# Designing a nanobody against a Donghicola DUF6455 protein

The target is a DUF6455 domain-containing protein from Donghicola.

Target sequence: MSVSERYDHHAKLVANMADTLGVDLLERMQRGELDGEDLRQMVHKCTGCTSPCDCANWLDANAQGSEVAPSYCRNADTFEQMKG

Starting nanobody, numbered sequentially along the chain: QVQLVESGGGSVQAGGSLRLSCAASGNIDSISAIGWFRQAPGKEREGVAALRIEFFLKYYADSVKGRFTVSLDNAKNTVYLQMNSLKPEDTALYYCAASDWERLRGIDDEENYDYWGQGTQVTVSA

Predicted complex (target, then binder):
């Protein structure tokens, strides 16, 4: 997997996790509460994850939504901050 | 210079489905968002769905949520609009548009899009 493909894979995981947790990343960007650098940092954190298969499986199992991210999610604290 | 070519339009009965394609070519590395807009006869053009490329963040107008899905095939540099459960009210000329603005505000606002395709007609009969 090329570096570009790995980045895109994890960008999709971050977007799907946000959606599952009820965090609207695009709306926050449009309000000026989140910028592209913030999102790039979140994706980079995700690329350091040792459990990407577990994350993908968790997202499938929780497609209806969840109040909390799985414990291994490197962005869990960040998502919690966005929720309030 | 970026070129956008839409395809997949046509005529369909209400309740049917169509998949529109927007193939991008040229200097596409700078594109931050691809949007789908539509214009019905006698109406102003409106944003329908959009995708922020780098982060795959999706936007849908309220009138199409749950029925339309936007997606990206990076290998083909093509954005798709899957339109399900079509209604006569969806009849319009559909445009693909691209933006290279880093700080895109109002992803549904056509003023933020500098590159436009020619449009593809979608007609939904009752």
């Amino acid at each position: 997997m090329s570096v570009s493909e790995r980045y895109d894979h994890h960008a999709k995981l971050v977007a799907n996790m946000a959606d599952t947790l009820g965090v609207d990343l695009l709306e926050r960007m449009q309000r000026g509460e989140l910028d592209g650098e913030d999102l790039r940092q979140m994706v980079h954190k995700c690329t350091g994850c040792t459990s990407p298969c577990d994350c993908a499986n968790w997202l499938d199992a929780n497609a209806q939504g969840s109040e909390v991210a799985p414990s291994y999610c490197r962005n869990a604290d960040t998502f919690e901050q966005m929720k309030g | 210079q970026v070129q956008l070519v839409e395809s997949g339009g046509g005529s369909v009965q209400a309740g049917g489905s169509l998949r529109l394609s927007c193939a991008a070519s040229g200097n596409i590395d700078s594109i931050s968002a691809i949007g789908w807009f539509r214009q019905a006869p006698g109406k102003e053009r409106e944003g329908v769905a959009a995708l922020r490329i780098e982060f795959f963040l999706k936007y849908y107008a309220d009138s199409v949520k749950g029925r339309f899905t936007v997606s990206l095939d990076n290998a083909k540099n093509t954005v798709y609009l899957q339109m399900n459960s079509l209604k006569p009210e969806d009849t319009a000329l559909y445009y693909c548009a691209a933006s290279d603005w880093e700080r895109l505000r109002g992803i549904d606002d056509e003023e933020n899009y500098d590159y436009w395709g020619q449009g593809t007609q979608v007609t939904v009969s009752a």

Every structure, outcome and effect on binding described here is a computational prediction, not a measurement.

## Trial 1

The starting nanobody cannot be placed reliably on the target, so its contacts are unknown. What happens with E54D in its CDR2 loop, plus E102L and G106S in CDR3?

Result: The variant is inferior by the score, and the start remains the best design so far. Its placement is still uncertain, so no contacts explain the drop.

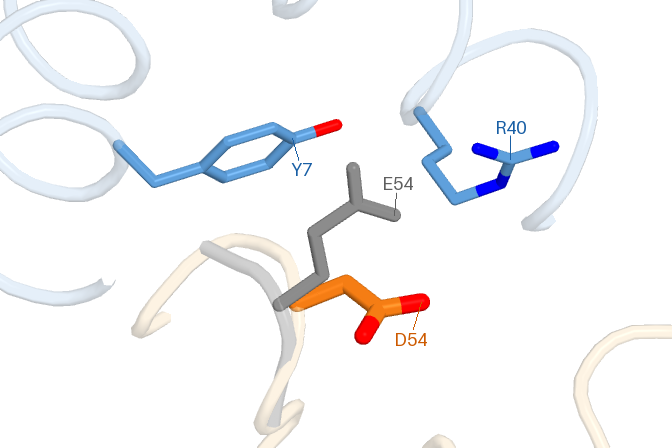
E54D near target Tyr7 and Arg40, with the old binder laid onto the new pose, the old side chain gray, the new one orange and target residues blue. The close-ups each come from a single predicted structure, whose polar contacts are dashed; the text goes by what most predictions agree on, which may be fewer bonds.

## Trial 2

Again there are no contacts to go on. How does the starting design respond to I28S in CDR1, R52I in CDR2 and L104V in CDR3?

Result: By the score this design is far superior, and all three mutations carry forward. A definite pose appears, in which Val104 nestles against the target's Leu26, Met29 and Gln30 and makes a backbone hydrogen bond to Gln30. Ser28 bonds backbone to backbone with target Met1, while Ile52 grazes target Leu26. A compact valine and the removal of a charge near Leu26 may both suit this largely nonpolar patch, but neither is tested alone.

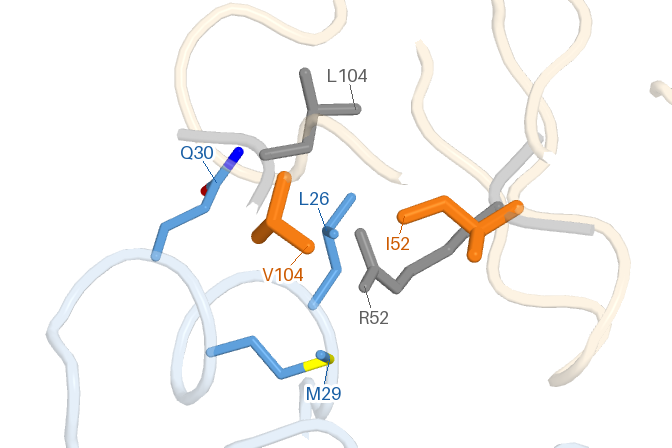
L104V and R52I beside target Leu26, Met29 and Gln30.

## Trial 3

The binder's Ile31 just reaches target Met1, and Ile107 brushes target Leu26 and Gln30. What do the aromatic replacements I31F and I107Y bring?

Result: The pair is inferior by the score and is dropped. Phe31 has no lasting contact, while Tyr107 rests on target Leu26. The binder's Phe55 gains target Val43 and its Glu102 forms a salt bridge with target Arg40, but Val104 loses its backbone hydrogen bond. That loss may outweigh the gains.

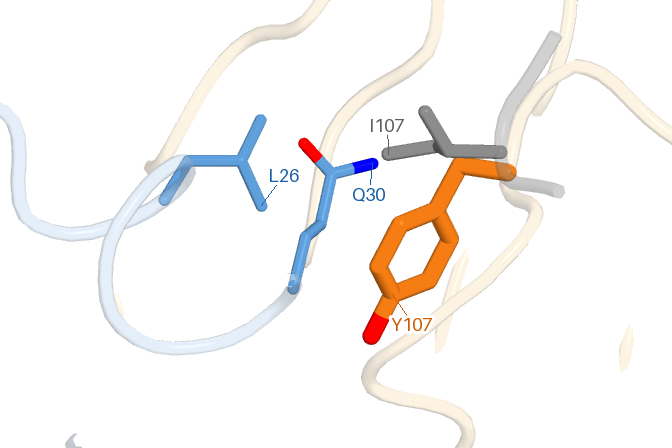
I107Y with target Leu26 and Gln30.

## Trial 4

Ile53 lies against target Met1, Phe56 covers target Asp8, Ala11 and Lys12, and Glu102 skims target Met29 and Arg40. How do I53M, F56H and E102M fare?

Result: Superior by the score, this becomes the best design so far. His56 hydrogen-bonds to target Asp8 and stays against Lys12. Met102 meets target Met29, Met53 has no steady partner, and Phe55 picks up target Val43. Histidine plausibly suits its charged neighbors better than phenylalanine does, though the three mutations share the credit.

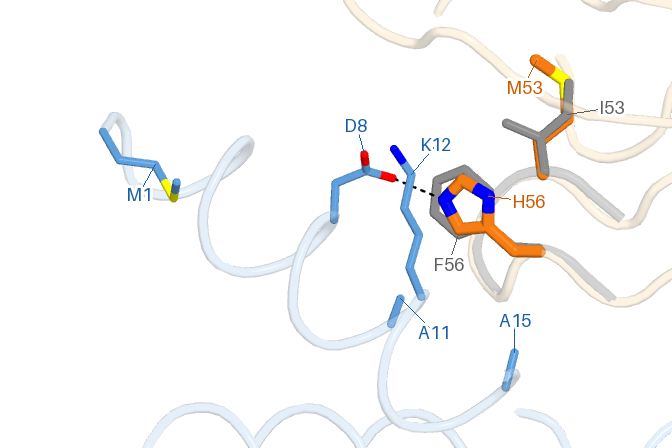
F56H and I53M with target Met1, Asp8, Ala11 and Lys12.

## Trial 5

Phe55 sits among the target's Gly36, Leu39, Arg40 and Val43. Ile52 grazes target Leu26, and Arg105 lies along target Gln30, hydrogen-bonding to its backbone. What follows from I52L, F55L and R105N?

Result: The combination is far inferior by the score, with no dependable pose. Leucine may fill less of the target's surface than the phenyl ring does, although the other mutations could also be responsible.

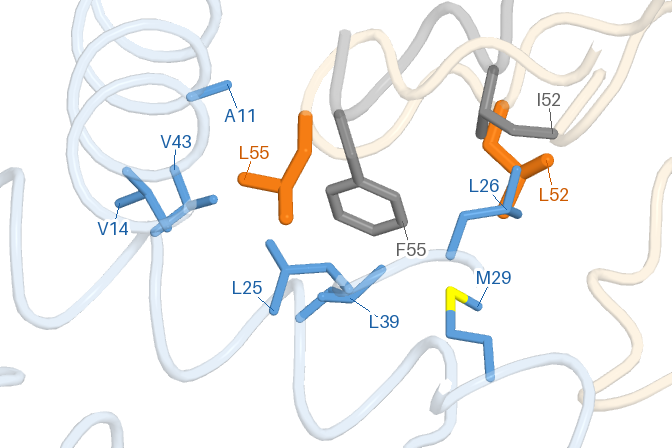
F55L and I52L near target Leu26, Met29, Leu39 and Val43.

## Trial 6

Leu57 leans on target Leu25, and Arg105 bonds to the backbone of target Gln30. What is the effect of L57F with R105K?

Result: The score rates this variant far inferior. Phe57 spreads across the target's Leu25, Leu26, Met29 and Leu39, and Lys105 touches target Gln30 without the hydrogen bond. The binder's framework residue Asn74 also loses its hydrogen bond to target Asp8. Perhaps the larger ring gains its contacts by shifting the binder.

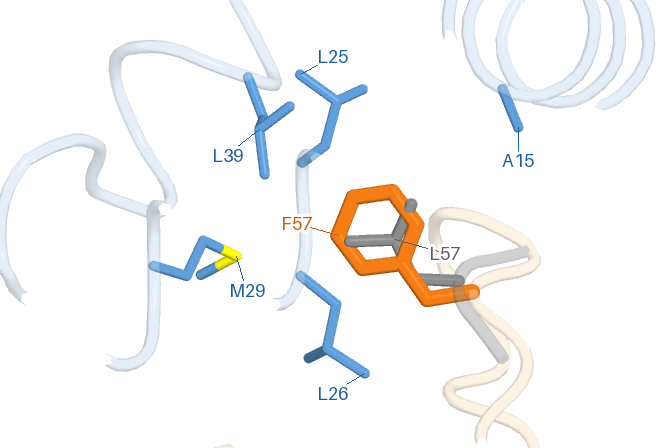
L57F among target Leu25, Leu26, Met29 and Leu39.

## Trial 7

Glu54 hydrogen-bonds to target Tyr7 and forms a salt bridge with target Arg40. Phe55 lies on the helix bearing that arginine, and Arg105 holds target Gln30. Where do E54D, F55I and R105T lead?

Result: They give a design that is far inferior by the score and cannot be placed reliably. Aspartate keeps the charge but may be too short to reach both partners, and isoleucine lacks the ring's broad face.

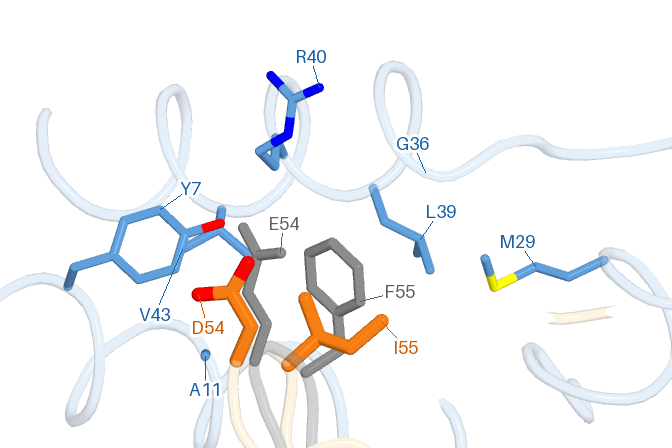
F55I and E54D with target Tyr7, Leu39, Arg40 and Val43.

## Trial 8

Met53 has no steady contact, whereas Val104 fits against target Leu26, Met29 and Gln30. What if M53I and V104L restore the starting residues?

Result: This reversal is far inferior by the score. Ile53 finds no partner, and Leu104 only skims target Met29, Gln30 and Gly36, without valine's backbone hydrogen bond. Ile107 settles against target Gln30, but the binder's Asn74 and Arg105 lose their hydrogen bonds. Leucine seems to fit this patch less well, in keeping with trial 2.

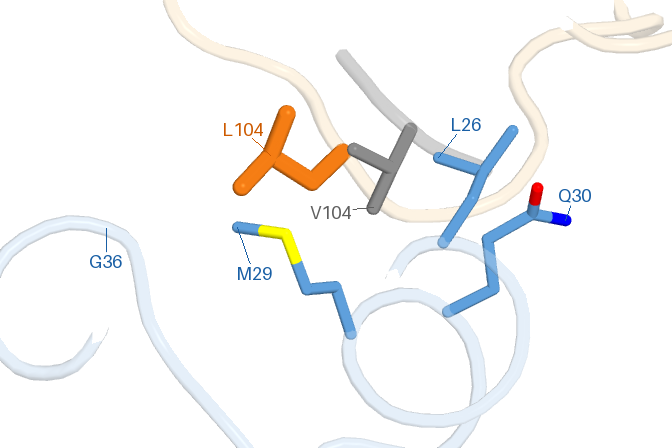
V104L beside target Leu26, Met29, Gln30 and Gly36.

## Trial 9

His56 bonds to target Asp8 and touches Lys12, while Val104 occupies the patch around target Met29. How does the design take H56F and V104I?

Result: It comes out far inferior by the score. Ile104 keeps valine's contacts, and Phe56 covers target Asp8, Ala11 and Lys12 without a hydrogen bond. Tyr59 gains target Leu26, but Phe55 loses target Val43 and Asn74 its bond to target Asp8. Depriving that aspartate of polar partners is a plausible cause.

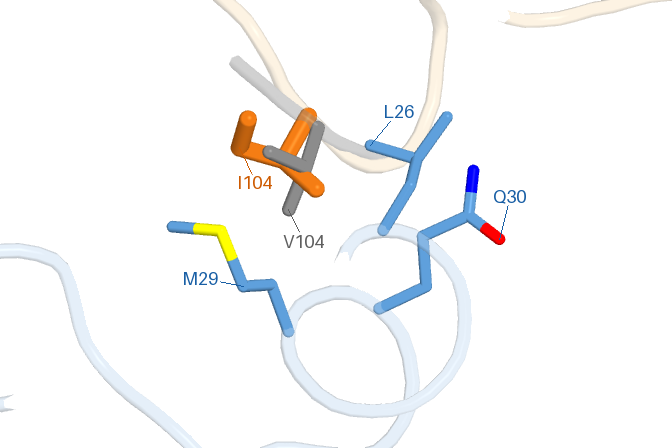
V104I with target Leu26, Met29 and Gln30.

## Trial 10

In the best design so far, Ser28 no longer has a steady contact, while Val104 and Arg105 both hydrogen-bond with target Gln30. What comes of S28T, V104F and R105T?

Result: By the score, the variant is inferior. Thr28 stays unengaged, Phe104 retains only target Met29, and Thr105 touches target Gln30, with both hydrogen bonds gone. Leu57 gains target Leu26 as Phe55 loses target Val43. The ring at binder position 104 is probably too bulky to sit as valine does.

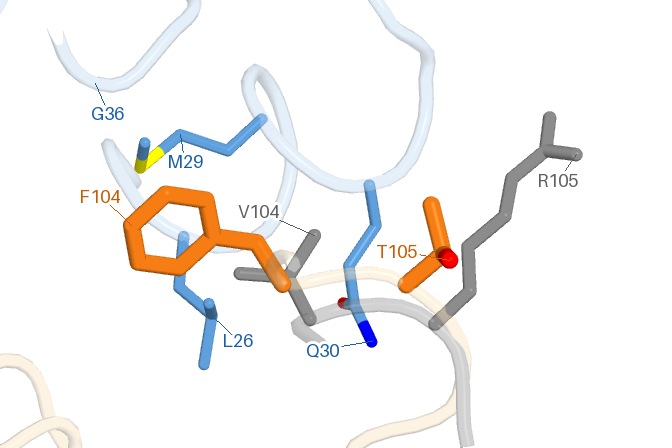
V104F and R105T near target Leu26, Met29, Gln30 and Gly36.

## Trial 11

Phe55 rests on the helix around target Leu39, Tyr59 brushes target Leu26, and Val104 contacts target Leu26, Met29 and Gln30. What do F55M, Y59W and V104H do together?

Result: The design is far inferior by the score, and its pose becomes uncertain. Losing the ring at binder position 55, or putting a larger, polar residue at 104, could each disturb the nonpolar fit.

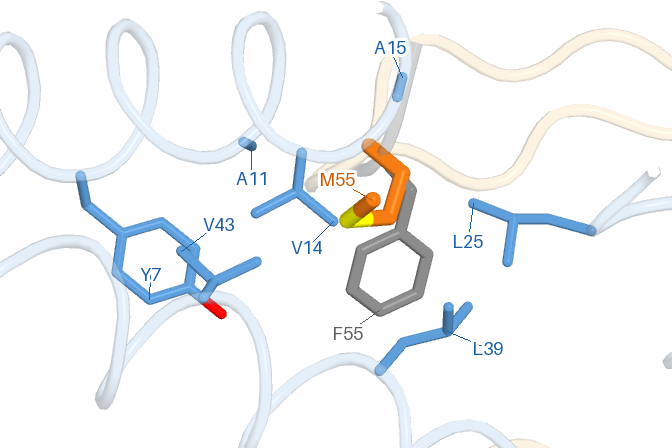
F55M with target Tyr7, Ala11, Leu39 and Val43.

## Trial 12

Leu57 touches target Leu25, and nearby Phe55 meets target Gly36, Leu39, Arg40 and Val43. How does F55M fare when paired with L57K?

Result: This pairing is also far inferior by the score, with no trustworthy placement. A lysine charge beside the target's leucine is likely to be costly, but its effect cannot be separated from that of the missing ring.

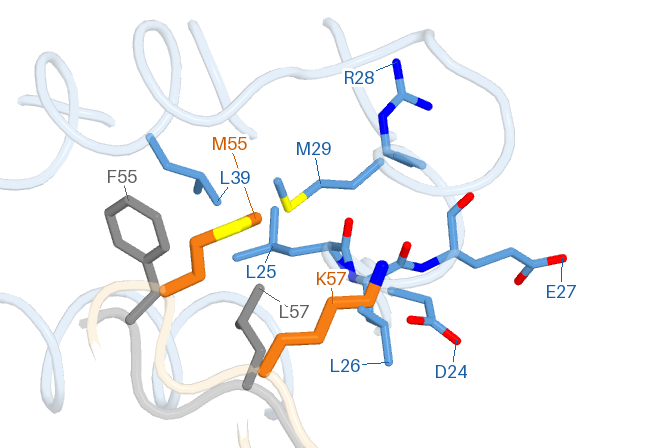
F55M and L57K near target Leu25, Leu26, Met29 and Leu39, with the variant laid onto the earlier design's pose.

## Trial 13

His56 hydrogen-bonds to target Asp8, and Val104 lies against target Leu26, Met29 and Gln30. What happens with the polar replacements H56Q and V104H?

Result: Far inferior by the score, the variant has no settled pose. Both trials containing V104H end this way, suggesting that histidine suits the patch poorly, though each includes other mutations.

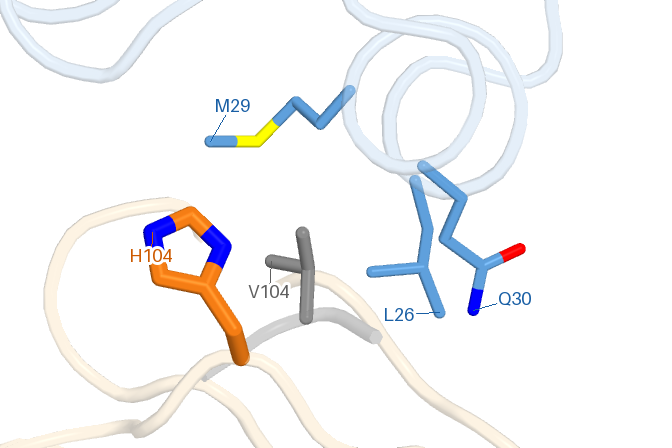
V104H beside target Leu26, Met29 and Gln30, with the variant laid onto the earlier design's pose.

## Trial 14

F55Y adds a hydroxyl to the ring lying by target Leu39, and L57V shortens the side chain touching target Leu25. How does the interface respond?

Result: The score marks the design far inferior, and it can no longer be positioned with confidence. The hydroxyl may lack room or a partner, and valine may fall short of target Leu25.

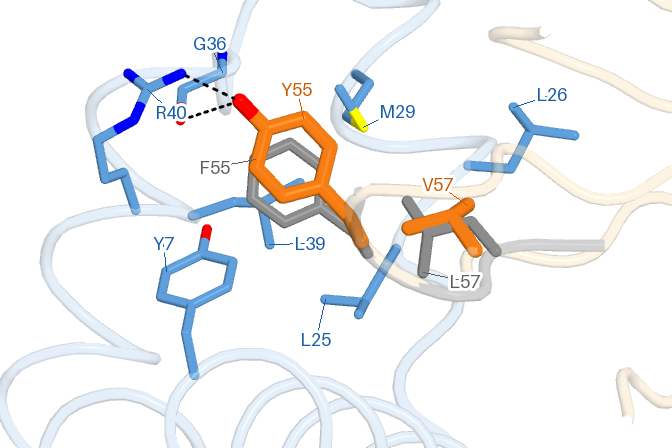
F55Y and L57V with target Leu25, Gly36, Leu39 and Arg40.

## Trial 15

Ser32 in CDR1 has no steady target contact, and Arg105 bonds to the backbone of target Gln30. What is the outcome of S32Q with R105T?

Result: The pair is superior by the score, and both mutations are kept. Gln32 just reaches target Met1, Thr105 only brushes target Gln30, and the binder's Asp29 now rests against target Ser2. These light contacts do not fully explain the gain. The arginine's hydrogen bond is evidently dispensable here, which points suspicion toward the other mutations in trials 7 and 10.

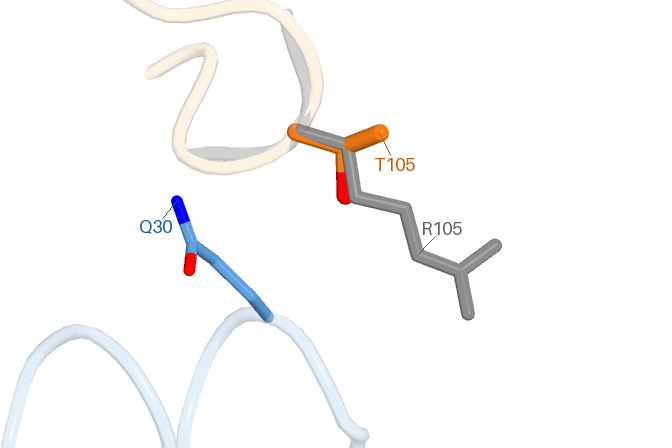
R105T beside target Gln30.

## Trial 16

Ile34 makes no lasting contact with the target, and Ile107 grazes target Gln30. What changes with I34V and I107M?

Result: This design is superior by the score and takes over as the best design so far. Met107 lies against target Leu26, while Val34 remains without a partner. Met53 gains target Met1, and Phe55 loses target Val43. Flexible methionine may reach Leu26 more easily than the tyrosine of trial 3, since the binder's Val104 now keeps its hydrogen bond. An indirect effect of I34V is also possible.

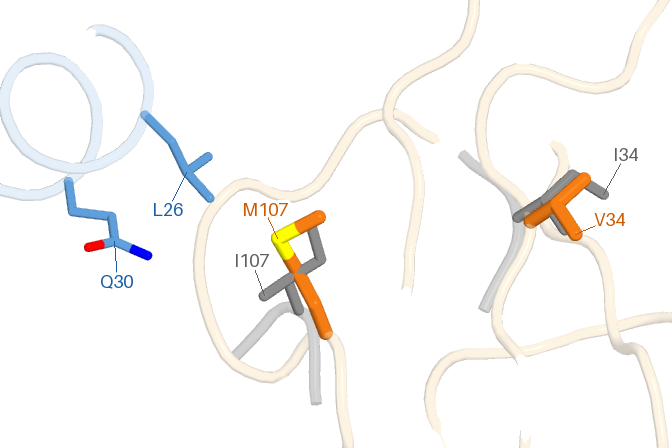
I107M and I34V with target Leu26 and Gln30.

## Trial 17

Asp29 touches target Ser2, Glu54 engages target Met1, Tyr7 and Arg40, and Leu57 meets target Leu25. How do the neutral, polar replacements D29N, E54S and L57N perform?

Result: They are far inferior by the score and leave the pose unresolved. Serine cannot reproduce glutamate's salt bridge, and asparagine is a poor match for a leucine neighbor, so either may contribute.

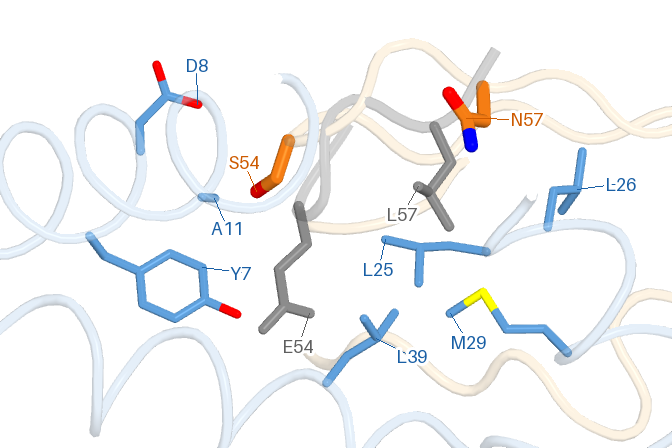
E54S and L57N near target Tyr7, Asp8, Leu25 and Leu26.

## Trial 18

Glu54 makes polar links to target Tyr7 and Arg40, while His56 bonds to target Asp8 beside Ala11 and Lys12. What do E54L and H56Y yield?

Result: By the score the variant is far inferior, and no reliable pose emerges. Leucine's side chain can make neither of glutamate's polar links, and tyrosine may be too long to bond as histidine does. Either could account for the drop.

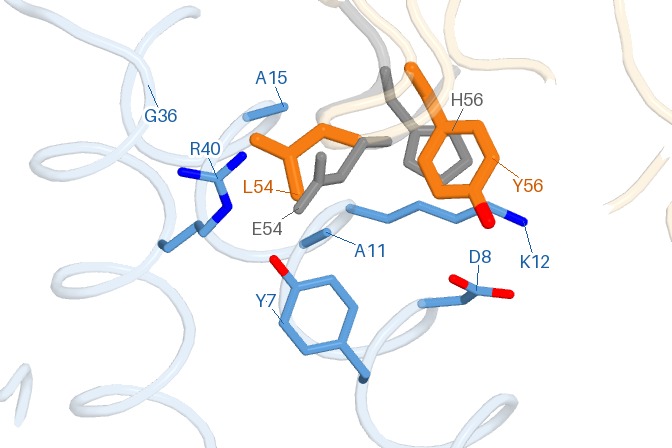
E54L and H56Y with target Tyr7, Asp8, Lys12 and Arg40.

## Trial 19

Asp29 sits against target Ser2, and Leu57 against target Leu25. What happens with D29S and L57F?

Result: The design proves far inferior by the score, and its placement is uncertain. Together with trial 6, this suggests that phenylalanine is too bulky at binder position 57, although D29S may also matter.

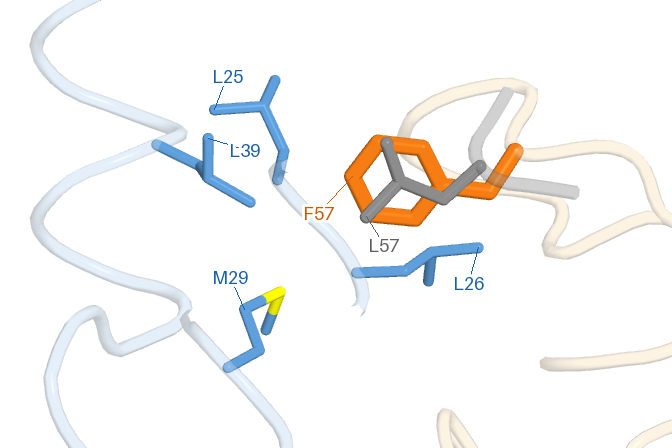
L57F near target Leu25, Leu26, Met29 and Leu39.

## The design and its lessons

The best design overall comes from trial 16. It carries I28S, S32Q, I34V, R52I, I53M, F56H, E102M, L104V, R105T and I107M. It is far superior to the start by the score, and its interface is predicted with confidence.

Final sequence: QVQLVESGGGSVQAGGSLRLSCAASGNSDSIQAVGWFRQAPGKEREGVAALIMEFHLKYYADSVKGRFTVSLDNAKNTVYLQMNSLKPEDTALYYCAASDWMRVTGMDDEENYDYWGQGTQVTVSA

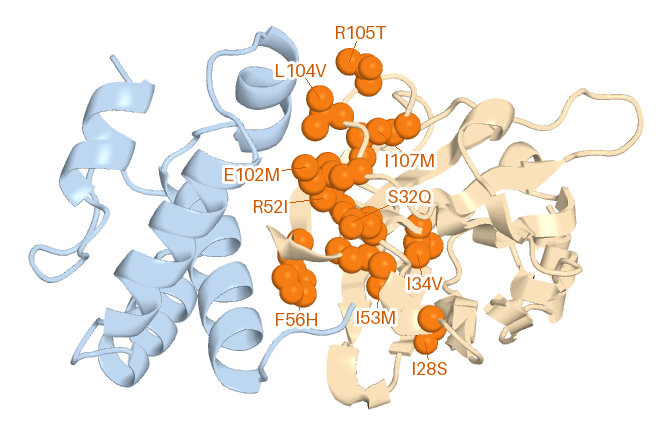
The whole final complex, with the target pale blue, the binder pale orange and the side chains that differ from the start as orange spheres.

Every trial combines mutations, so preferences at single positions are inferences. The predictions favor a CDR2 that alternates polar and nonpolar side chains. Glu54 offers a long, acidic side chain to target Tyr7 and Arg40, and Phe55 lays a plain aromatic ring against target Gly36, Leu39 and Arg40. His56 provides a compact hydrogen-bonding partner for target Asp8, supported by the binder's Asn74. Leu57 supplies a medium-sized aliphatic group for target Leu25.

In CDR3, the predictions favor a small, branched Val104 against target Leu26, Met29 and Gln30, with its backbone hydrogen bond intact, and a flexible Met107 beside target Leu26. Binder position 105 need not be arginine. Outside that loop, the binder's Asp29 and Met53 add contacts at the target's N terminus.

The predictions argue against shortening or neutralizing the binder's Glu54, replacing Phe55 or His56, changing the size or polarity of Leu57, and enlarging Val104. They favor keeping the hydrogen bonds to target Asp8 and the close fit of Val104 over adding nonpolar contact at their expense.